# Nanobody substitutions against CheD

The target is the probable chemoreceptor glutamine deamidase CheD from Desulfohalobium retbaense.

Target sequence: MSVKVLGVGDMAVSRCPSDVLATYALGSCVGVALVDSYRCMAGLAHVALPDSRINPQKGQEQPGYFADTALEALLKEMAPADARLHPATYDVYLVGGADLRLPNDVFQIGRANLNRLDELFKYYGVRVAARDVGGTRSRTLKLFVGTGTLHLSTPGLPVRALQ

Starting nanobody, numbered sequentially along the chain: QVQLQESGGGLVQAGGSLRLSCAASGGTFKIFLMGWFRQAPGKEREFVAASFFSWDGKYYADSVRGRFTISRDNAKNTVYLEMNSLKPEDTAVYYCAALEFDFSSPSDTDLKYFWGQGTQVTVSS

This is the structural model for those sequences.
Amino acid sequence: MSVKVLGVGDMAVSRCPSDVLATYALGSCVGVALVDSYRCMAGLAHVALPDSRINPQKGQEQPGYFADTALEALLKEMAPADARLHPATYDVYLVGGADLRLPNDVFQIGRANLNRLDELFKYYGVRVAARDVGGTRSRTLKLFVGTGTLHLSTPGLPVRALQ
Amino acid sequence: QVQLQESGGGLVQAGGSLRLSCAASGGTFKIFLMGWFRQAPGKEREFVAASFFSWDGKYYADSVRGRFTISRDNAKNTVYLEMNSLKPEDTAVYYCAALEFDFSSPSDTDLKYFWGQGTQVTVSS
């Protein structure tokens, strides 16, 4: 079992059934997960800010940092080589976007991230299979590539599956 | 250093409307987000609405969605809050805030928050 830990603005795609993609302590950031169970393939991004136009160079260097560049990069990397032979069927999951009530996050950036992702999903024609978003608690996410399942934890609560 | 000046507060009857303005001046970095907060007597300051300056992104607290509209003028570094269908529970001091993004370090984001002095909005029943 290989655990790939994604920090702020990181993203990864895996086809290895023994891989786990993990990201920890999502506050205002959003974990964006794409799962293609037919191809045993999954991707995860740890999105920090909603739009790369504030710093286009950072969006180019670290696409996972912004909602727009992260989703575009995930969709591109997970696209099938030939859609007629292997049509892309993605389950999309969202985790995070909380308001932790921290002194340095008064603008509720989590809400901004979620709103932007919803706009982007509409633009790309992507449907969200499940979400665990908002509120005031952090989340930790583990995506199991082999089963296409997501496990969530929040401090003081048992681990749960995202459905 | 960024300075924020609110205007447009006042007394209004329930169901009425007000338009707040907040102009930003000064600063050494680009403002990327401006918004409005409010604080009623004996309560904590709460978020109302915000607008990005790099694109047309806007978002609102659930309590004001559909009644309040935020807009911006990038050339003047100004945001506006159009408040309609006002209720007595909207009575508060409304504060403008701005968030400046520090582009001097590509590996370190130093966010700077700036606050206005506030403007009173009173909604009579």
């Amino acid at each position: 079992m290989s655990v790939k830990v994604l920090g702020v603005g990181d993203m990864a795609v895996s086809r290895c059934p023994s891989d786990v993609l993990a990201t920890y302590a999502l506050g205002s950031c959003v974990g964006v997960a794409l799962v293609d169970s037919y191809r045993c393939m999954a991707g995860l991004a740890h999105v920090a800010l909603p739009d790369s136009r504030i710093n286009p160079q950072k969006g180019q260097e670290q696409p996972g940092y912004f909602a727009d560049t992260a989703l575009e990069a995930l969709l591109k990397e997970m696209a099938p080589a030939d859609a007629r032979l292997h049509p892309a069927t993605y389950d999309v999951y969202l985790v995070g976007g909380a308001d932790l009530r921290l002194p340095n996050d008064v603008f509720q950036i989590g809400r901004a991230n979620l709103n932007r992702l919803d706009e982007l999903f509409k633009y790309y024609g992507v449907r969200v299979a499940a979400r665990d978003v908002g509120g005031t608690r952090s989340r930790t996410l583990k995506l199991f590539v082999g089963t296409g399942t997501l496990h969530l934890s929040t401090p003081g609560l048992p681990v749960r599956a995202l459905q | 250093q960024v300075q924020l000046q609110e205007s447009g507060g006042g007394l209004v009857q329930a169901g009425g409307s007000l338009r707040l303005s907040c102009a930003a001046s000064g600063g050494t970095f680009k403002i990327f987000l401006m918004g409005w907060f409010r604080q009623a007597p004996g309560k904590e300051r709460e978020f109302v609405a915000a607008s990005f300056f790099s694109w047309d992104g806007k978002y609102y607290a659930d309590s004001v969605r559909g009644r309040f509209t935020i807009s911006r003028d990038n050339a003047k570094n100004t945001v506006y809050l159009e408040m309609n269908s006002l209720k007595p529970e909207d009575t508060a001091v409304y504060y403008c805030a701005a968030l400046e993004f520090d582009f001097s370090s590509p590996s370190d984001t130093d966010l700077k928050y700036f606050w206005g002095q506030g403007t009173q909005v009173t909604v009579s029943s």

All structures and binding outcomes here come from computation rather than measurement.

## Round 1: methionine 34 to tyrosine, phenylalanine 103 to asparagine

What follows from changing CDR1 and CDR3 together?

Result: The pair is predicted to impair binding. Either residue at 34 only grazes the target's Phe107. Phe103 rests against the target's Ile54 and Asn55, while the smaller, polar asparagine just brushes Asn55. Lost packing is a plausible cause, though neither substitution is tested alone. The starting nanobody remains the working design.

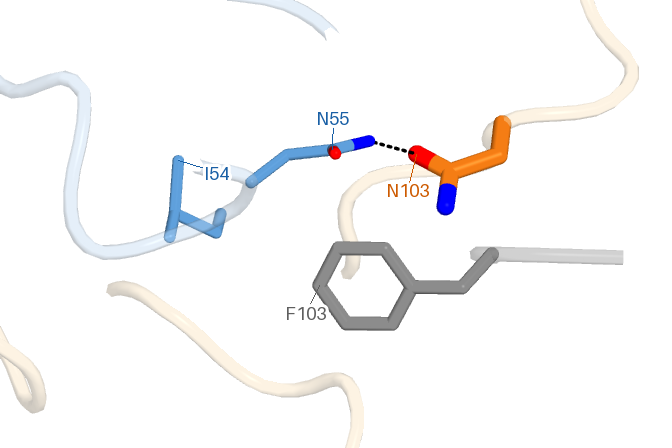
Phenylalanine 103 to asparagine near the target's Ile54 and Asn55, with the old side chain gray, the new one orange and target residues blue. These views use one predicted model apiece and draw its polar contacts as dashes; the text follows the consensus of the predictions, so the two can differ.

## Round 2: tryptophan 55 to leucine

How does a smaller hydrophobic residue fare in CDR2?

Result: It scores far below the working design and is dropped. Trp55 lies across the target's Pro50, Asp51 and Arg53, and with leucine no reliable binding pose emerges. This patch probably needs a broader surface than leucine offers.

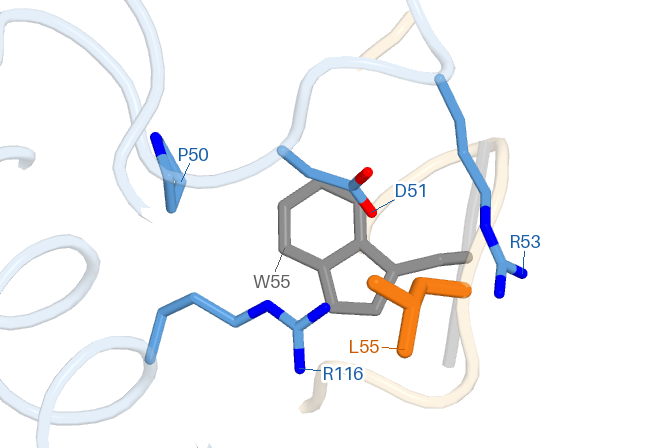
Tryptophan 55 to leucine beside the target's Pro50, Asp51, Arg53 and Arg116.

## Round 3: phenylalanine 32 to leucine, leucine 33 to arginine

What happens when these CDR1 neighbors both change?

Result: The pair is expected to hurt greatly and is discarded. Originally, Phe32 meets the target's Ile54 and Leu33 meets its Phe107, but the variant cannot be placed with confidence. Burying arginine's charge in a hydrophobic contact could be costly, although the two effects cannot be separated.

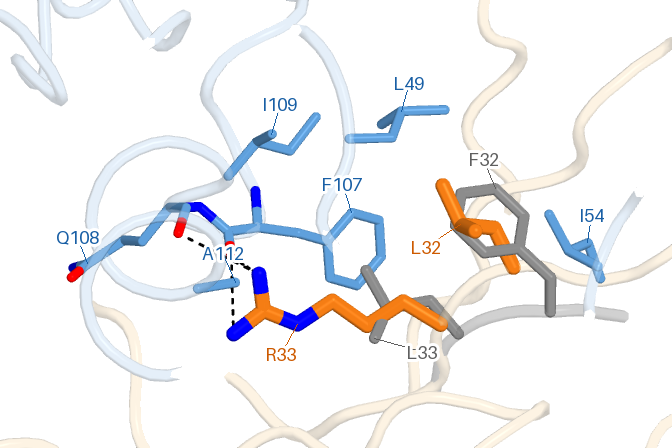
Phenylalanine 32 to leucine and leucine 33 to arginine, with the target's Leu49, Ile54, Phe107 and Ile109.

## Round 4: leucine 33 to tryptophan

How does a large aromatic side chain do here?

Result: Tryptophan is inferior by the score, so leucine stays. Trp33 still contacts the target's Phe107 and adds a hydrogen bond to its backbone. However, the nanobody's Ala50 and Tyr59 lose their packing against Phe107, suggesting that the bulky ring disturbs the fit around it.

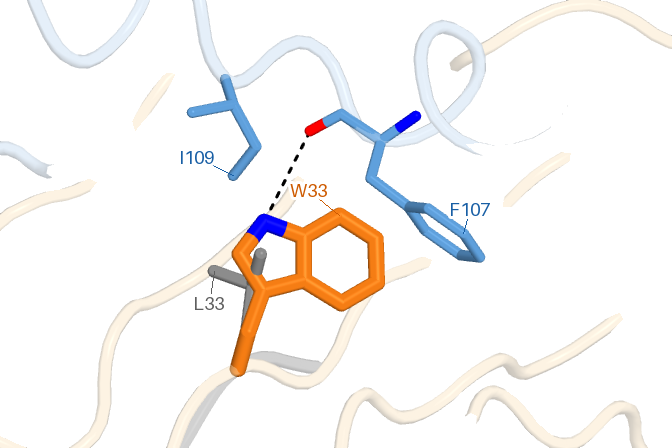
Leucine 33 to tryptophan next to the target's Phe107 and Ile109.

## Round 5: tyrosine 59 to phenylalanine

What is the effect of removing this CDR2 hydroxyl?

Result: The substitution is predicted to impair binding severely and is not kept. Tyr59 hydrogen-bonds to the backbone of the target's Phe107 and nestles against Phe107, Gln108, Arg111 and Ala112. Phenylalanine retains only the Ala112 contact. The hydroxyl appears to anchor the ring in place.

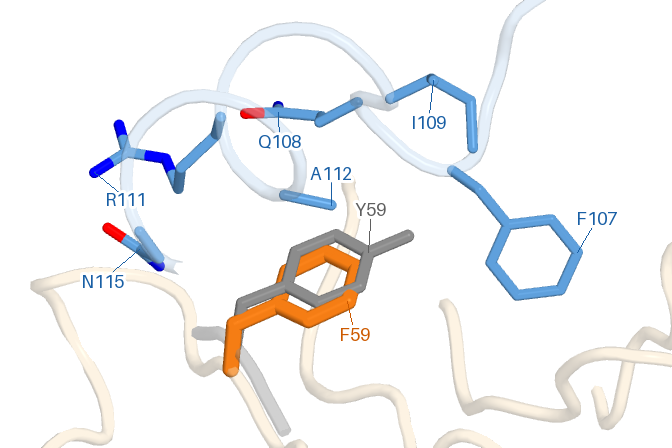
Tyrosine 59 to phenylalanine among the target's Phe107, Gln108, Arg111 and Ala112.

## Round 6: leucine 33 to isoleucine

What if the side chain keeps its size but branches differently?

Result: Isoleucine scores below leucine and is set aside. Both touch the target's Phe107, but the nanobody's Phe47 and Tyr59 now lose the target's Gln108, and its Asp62 loses a salt bridge to the target's Arg111. Branching closer to the backbone may shift how the surfaces meet.

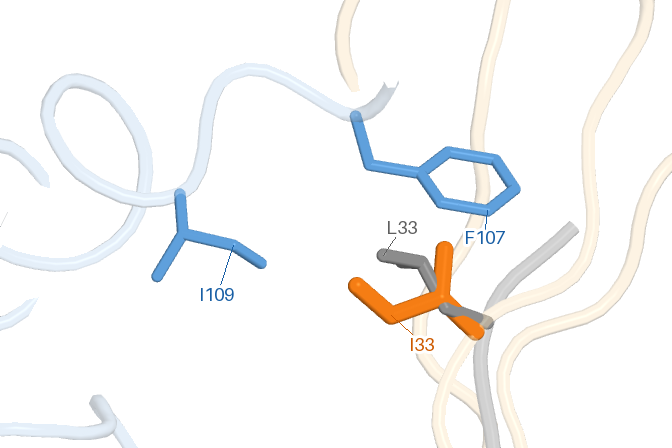
Leucine 33 to isoleucine alongside the target's Phe107 and Ile109.

## Round 7: tyrosine 113 to serine

What does a small polar residue do at this CDR3 position?

Result: Serine is predicted to improve binding and joins the working design. Tyr113 contacts the target's Asn104, Val106 and Phe107, with a hydrogen bond to the Asn104 backbone. Serine keeps only Phe107. Meanwhile, the nanobody's Trp115 reaches Phe107 as Ala50 and Tyr59 stop packing against it, and the backbone of its Asp108 hydrogen-bonds to the target's Tyr65. Removing bulk may let CDR3 settle more favorably.

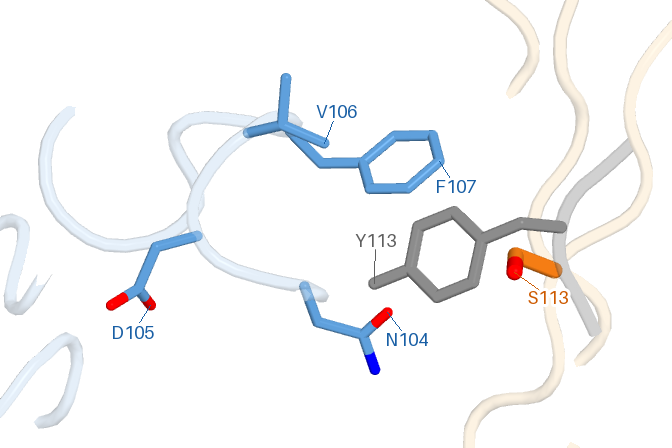
Tyrosine 113 to serine by the target's Asn104, Val106 and Phe107.

## Round 8: leucine 33 to tyrosine

How does a ring bearing a hydroxyl compare with leucine?

Result: Tyrosine is expected to hurt, and Leu33 remains. The new residue keeps contact with the target's Phe107 and hydrogen-bonds to its backbone, while the nanobody's Tyr59 loses its own bond there. The tyrosines may compete. Taken with tryptophan and isoleucine, this suggests that leucine's shape best preserves the surrounding contacts.

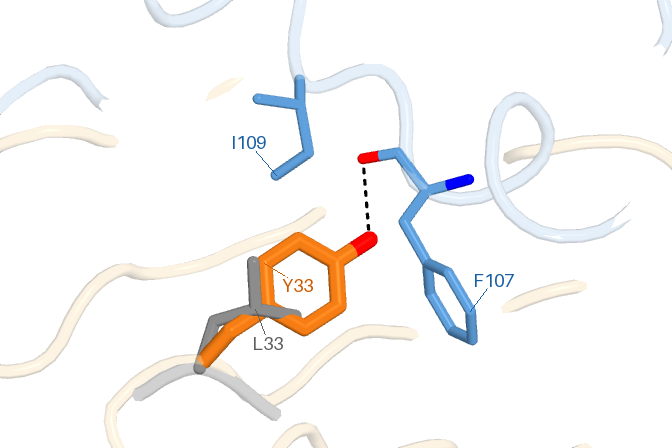
Leucine 33 to tyrosine near the target's Phe107 and Ile109.

## Round 9: aspartate 110 to serine

What comes of removing a negative charge from CDR3?

Result: The variant scores about level with the working design, which keeps aspartate. Neither residue makes lasting contact with the target, probably explaining why the charge matters little.

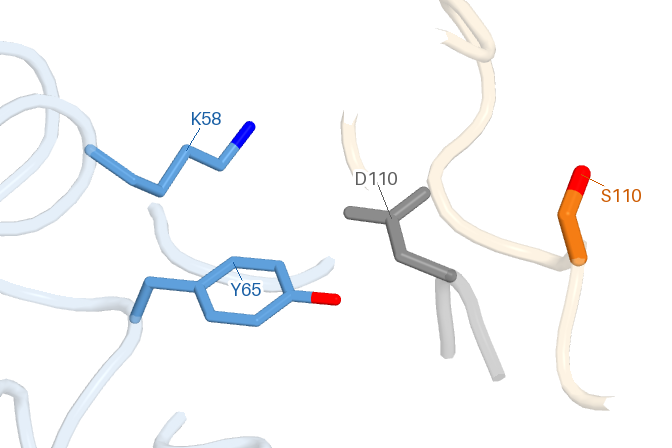
Aspartate 110 to serine, shown with the target's Lys58 and Tyr65.

## Round 10: leucine 111 to isoleucine

How does this swap of isomers play out in CDR3?

Result: Predicted binding is essentially unchanged, so leucine stays. Both side chains only skim the target's Leu49 and Asn104, a contact that seems too light for branching to matter.

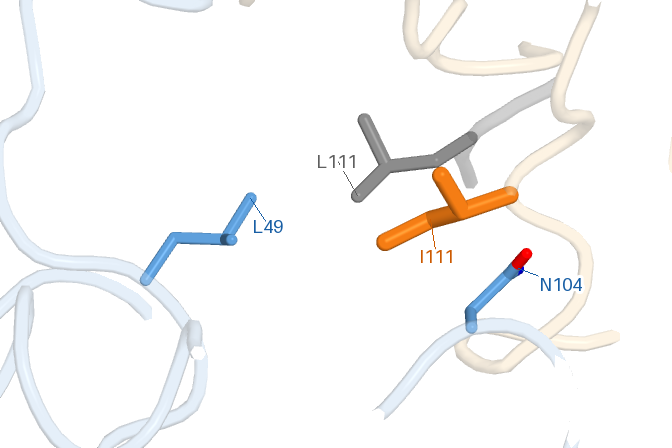
Leucine 111 to isoleucine near the target's Leu49 and Asn104.

## Round 11: lysine 30 to tyrosine

What happens when a ring replaces this CDR1 charge?

Result: The two designs are comparable by the score, and lysine is retained. Lys30 leans on the target's Ile54 and hydrogen-bonds to its backbone, whereas tyrosine has no stable contact. The nanobody's Phe52 and Trp55 pick up contact with Ile54, perhaps offsetting the loss.

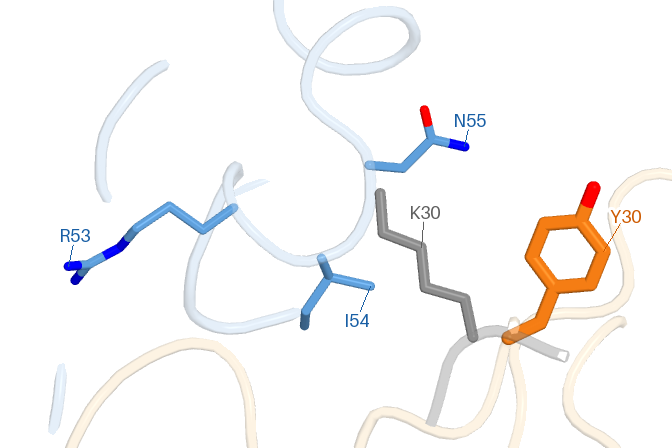
Lysine 30 to tyrosine beside the target's Arg53, Ile54 and Asn55.

## Round 12: phenylalanine 101 to tyrosine

What is the effect of adding a hydroxyl to this CDR3 ring?

Result: Tyrosine is superior by the score and is carried forward with Ser113. Phe101 sits against the target's Leu49. Tyr101 preserves that contact, extends to Ile54 and Asn55, and hydrogen-bonds to Asn55. A ring with a polar tip seems suited to this boundary between hydrophobic and polar surface.

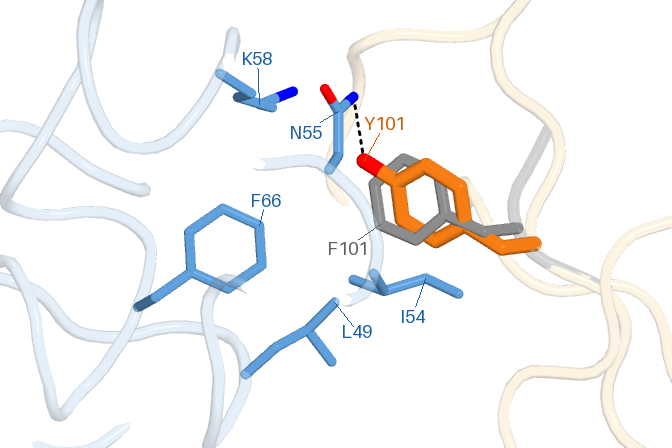
Phenylalanine 101 to tyrosine among the target's Leu49, Ile54 and Asn55.

## Round 13: tryptophan 55 to leucine

How does this substitution fare with Ser113 and Tyr101 present?

Result: Leucine is again predicted to impair binding sharply, so tryptophan stays. Trp55 here covers the target's Pro50, Asp51, Arg53 and Arg116, and leucine holds none of them steadily. The nanobody's Tyr101 also loses its bond to the target's Asn55. As in round 2, the broad ring appears hard to replace.

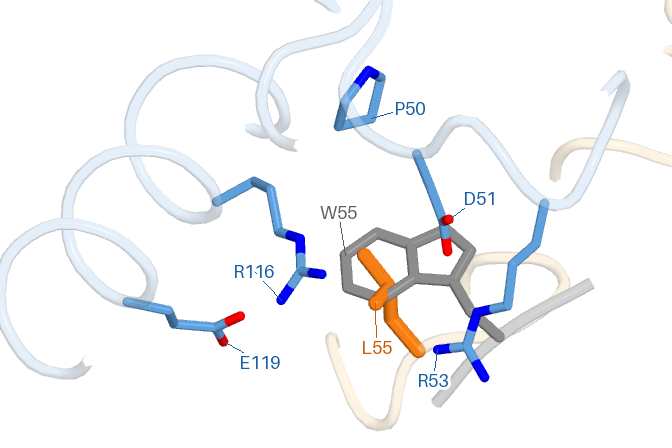
Tryptophan 55 to leucine with the target's Pro50, Asp51, Arg53 and Arg116.

## Round 14: phenylalanine 32 to aspartate, proline 106 to aspartate

What do new negative charges in CDR1 and CDR3 bring?

Result: Together they are expected to help, and both enter the working design. Phe32 contacts the target's Leu49 and Ile54, while Asp32 only grazes Ile54. The Pro106 backbone hydrogen-bonds to the target's Lys58, while Asp106 has no persistent partner. These losses do not explain the gain. It may be indirect, since the nanobody's Phe47 and Ala50 gain packing on the target's Phe107, and its Phe52 on Ile54. Neither aspartate can be credited alone.

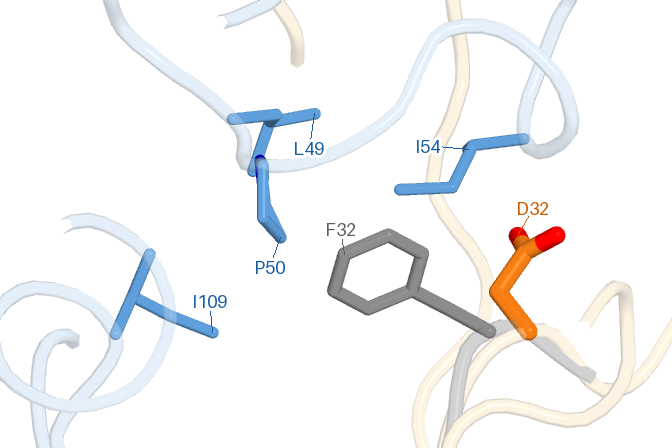
Phenylalanine 32 to aspartate near the target's Leu49, Pro50, Ile54 and Ile109.

## Round 15: tyrosine 59 to valine

How does a short, branched residue do in place of this ring?

Result: Valine scores below the working design and is not adopted. It keeps tyrosine's contacts with the target's Arg111 and Ala112 but cannot make the hydrogen bond to the Phe107 backbone. Phenylalanine also lacks that bond, so both outcomes point to the hydroxyl.

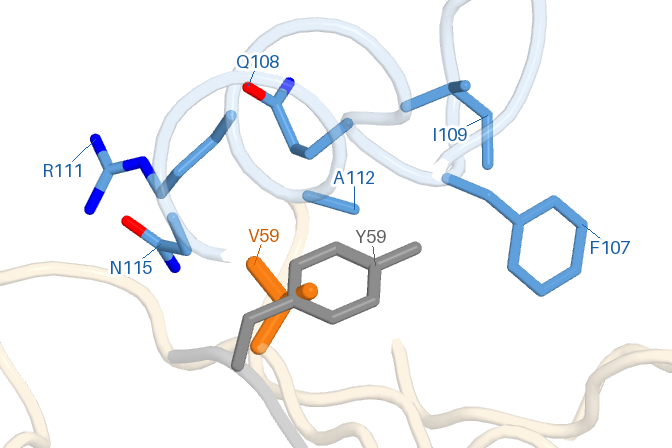
Tyrosine 59 to valine among the target's Phe107, Arg111 and Ala112.

## The best design

The round 14 design is the best overall and scores far above the start, with a confidently predicted interface. It carries tyrosine 113 to serine, phenylalanine 101 to tyrosine, phenylalanine 32 to aspartate and proline 106 to aspartate.

Final sequence: QVQLQESGGGLVQAGGSLRLSCAASGGTFKIDLMGWFRQAPGKEREFVAASFFSWDGKYYADSVRGRFTISRDNAKNTVYLEMNSLKPEDTAVYYCAALEYDFSSDSDTDLKSFWGQGTQVTVSS

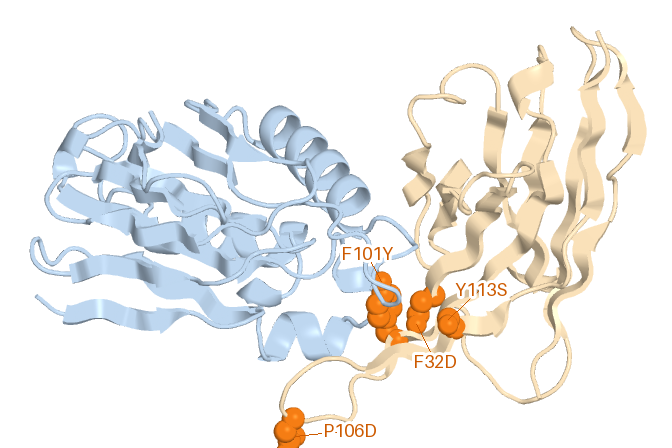
The final complex, with the target pale blue, the nanobody pale orange and the changed side chains as orange spheres.

## What this target wants from a binder

The predictions favor a hydrophobic cradle for the target's Phe107, formed by the nanobody's Leu33, Phe37, Phe47, Ala50, Ala97 and Leu99. Position 33 does best as leucine, with larger rings and isoleucine disfavored. Position 59 calls for tyrosine, whose hydroxyl reaches the Phe107 backbone. Nearby, the nanobody's Asp62 pairs with the target's Arg111.

On the target's stretch from Leu49 to Asn55, the models favor aromatic side chains. The nanobody's Trp55 covers Pro50, Asp51, Arg53 and Ile54, and shrinking it to leucine is heavily penalized. Tyrosine is preferred over phenylalanine at 101, although its bond to Asn55 is not evident in the final model. The nanobody's Phe103 packs extensively there and looks worth keeping, though it is only changed as part of a pair.

Elsewhere on the nanobody, the predictions prefer small serine to tyrosine at 113 and favor aspartates at 32 and 106 as a pair. Positions 30, 110 and 111 tolerate the substitutions tried. The changes to avoid are those that shrink Trp55, remove the Tyr59 hydroxyl or reshape position 33, even when they add a hydrogen bond.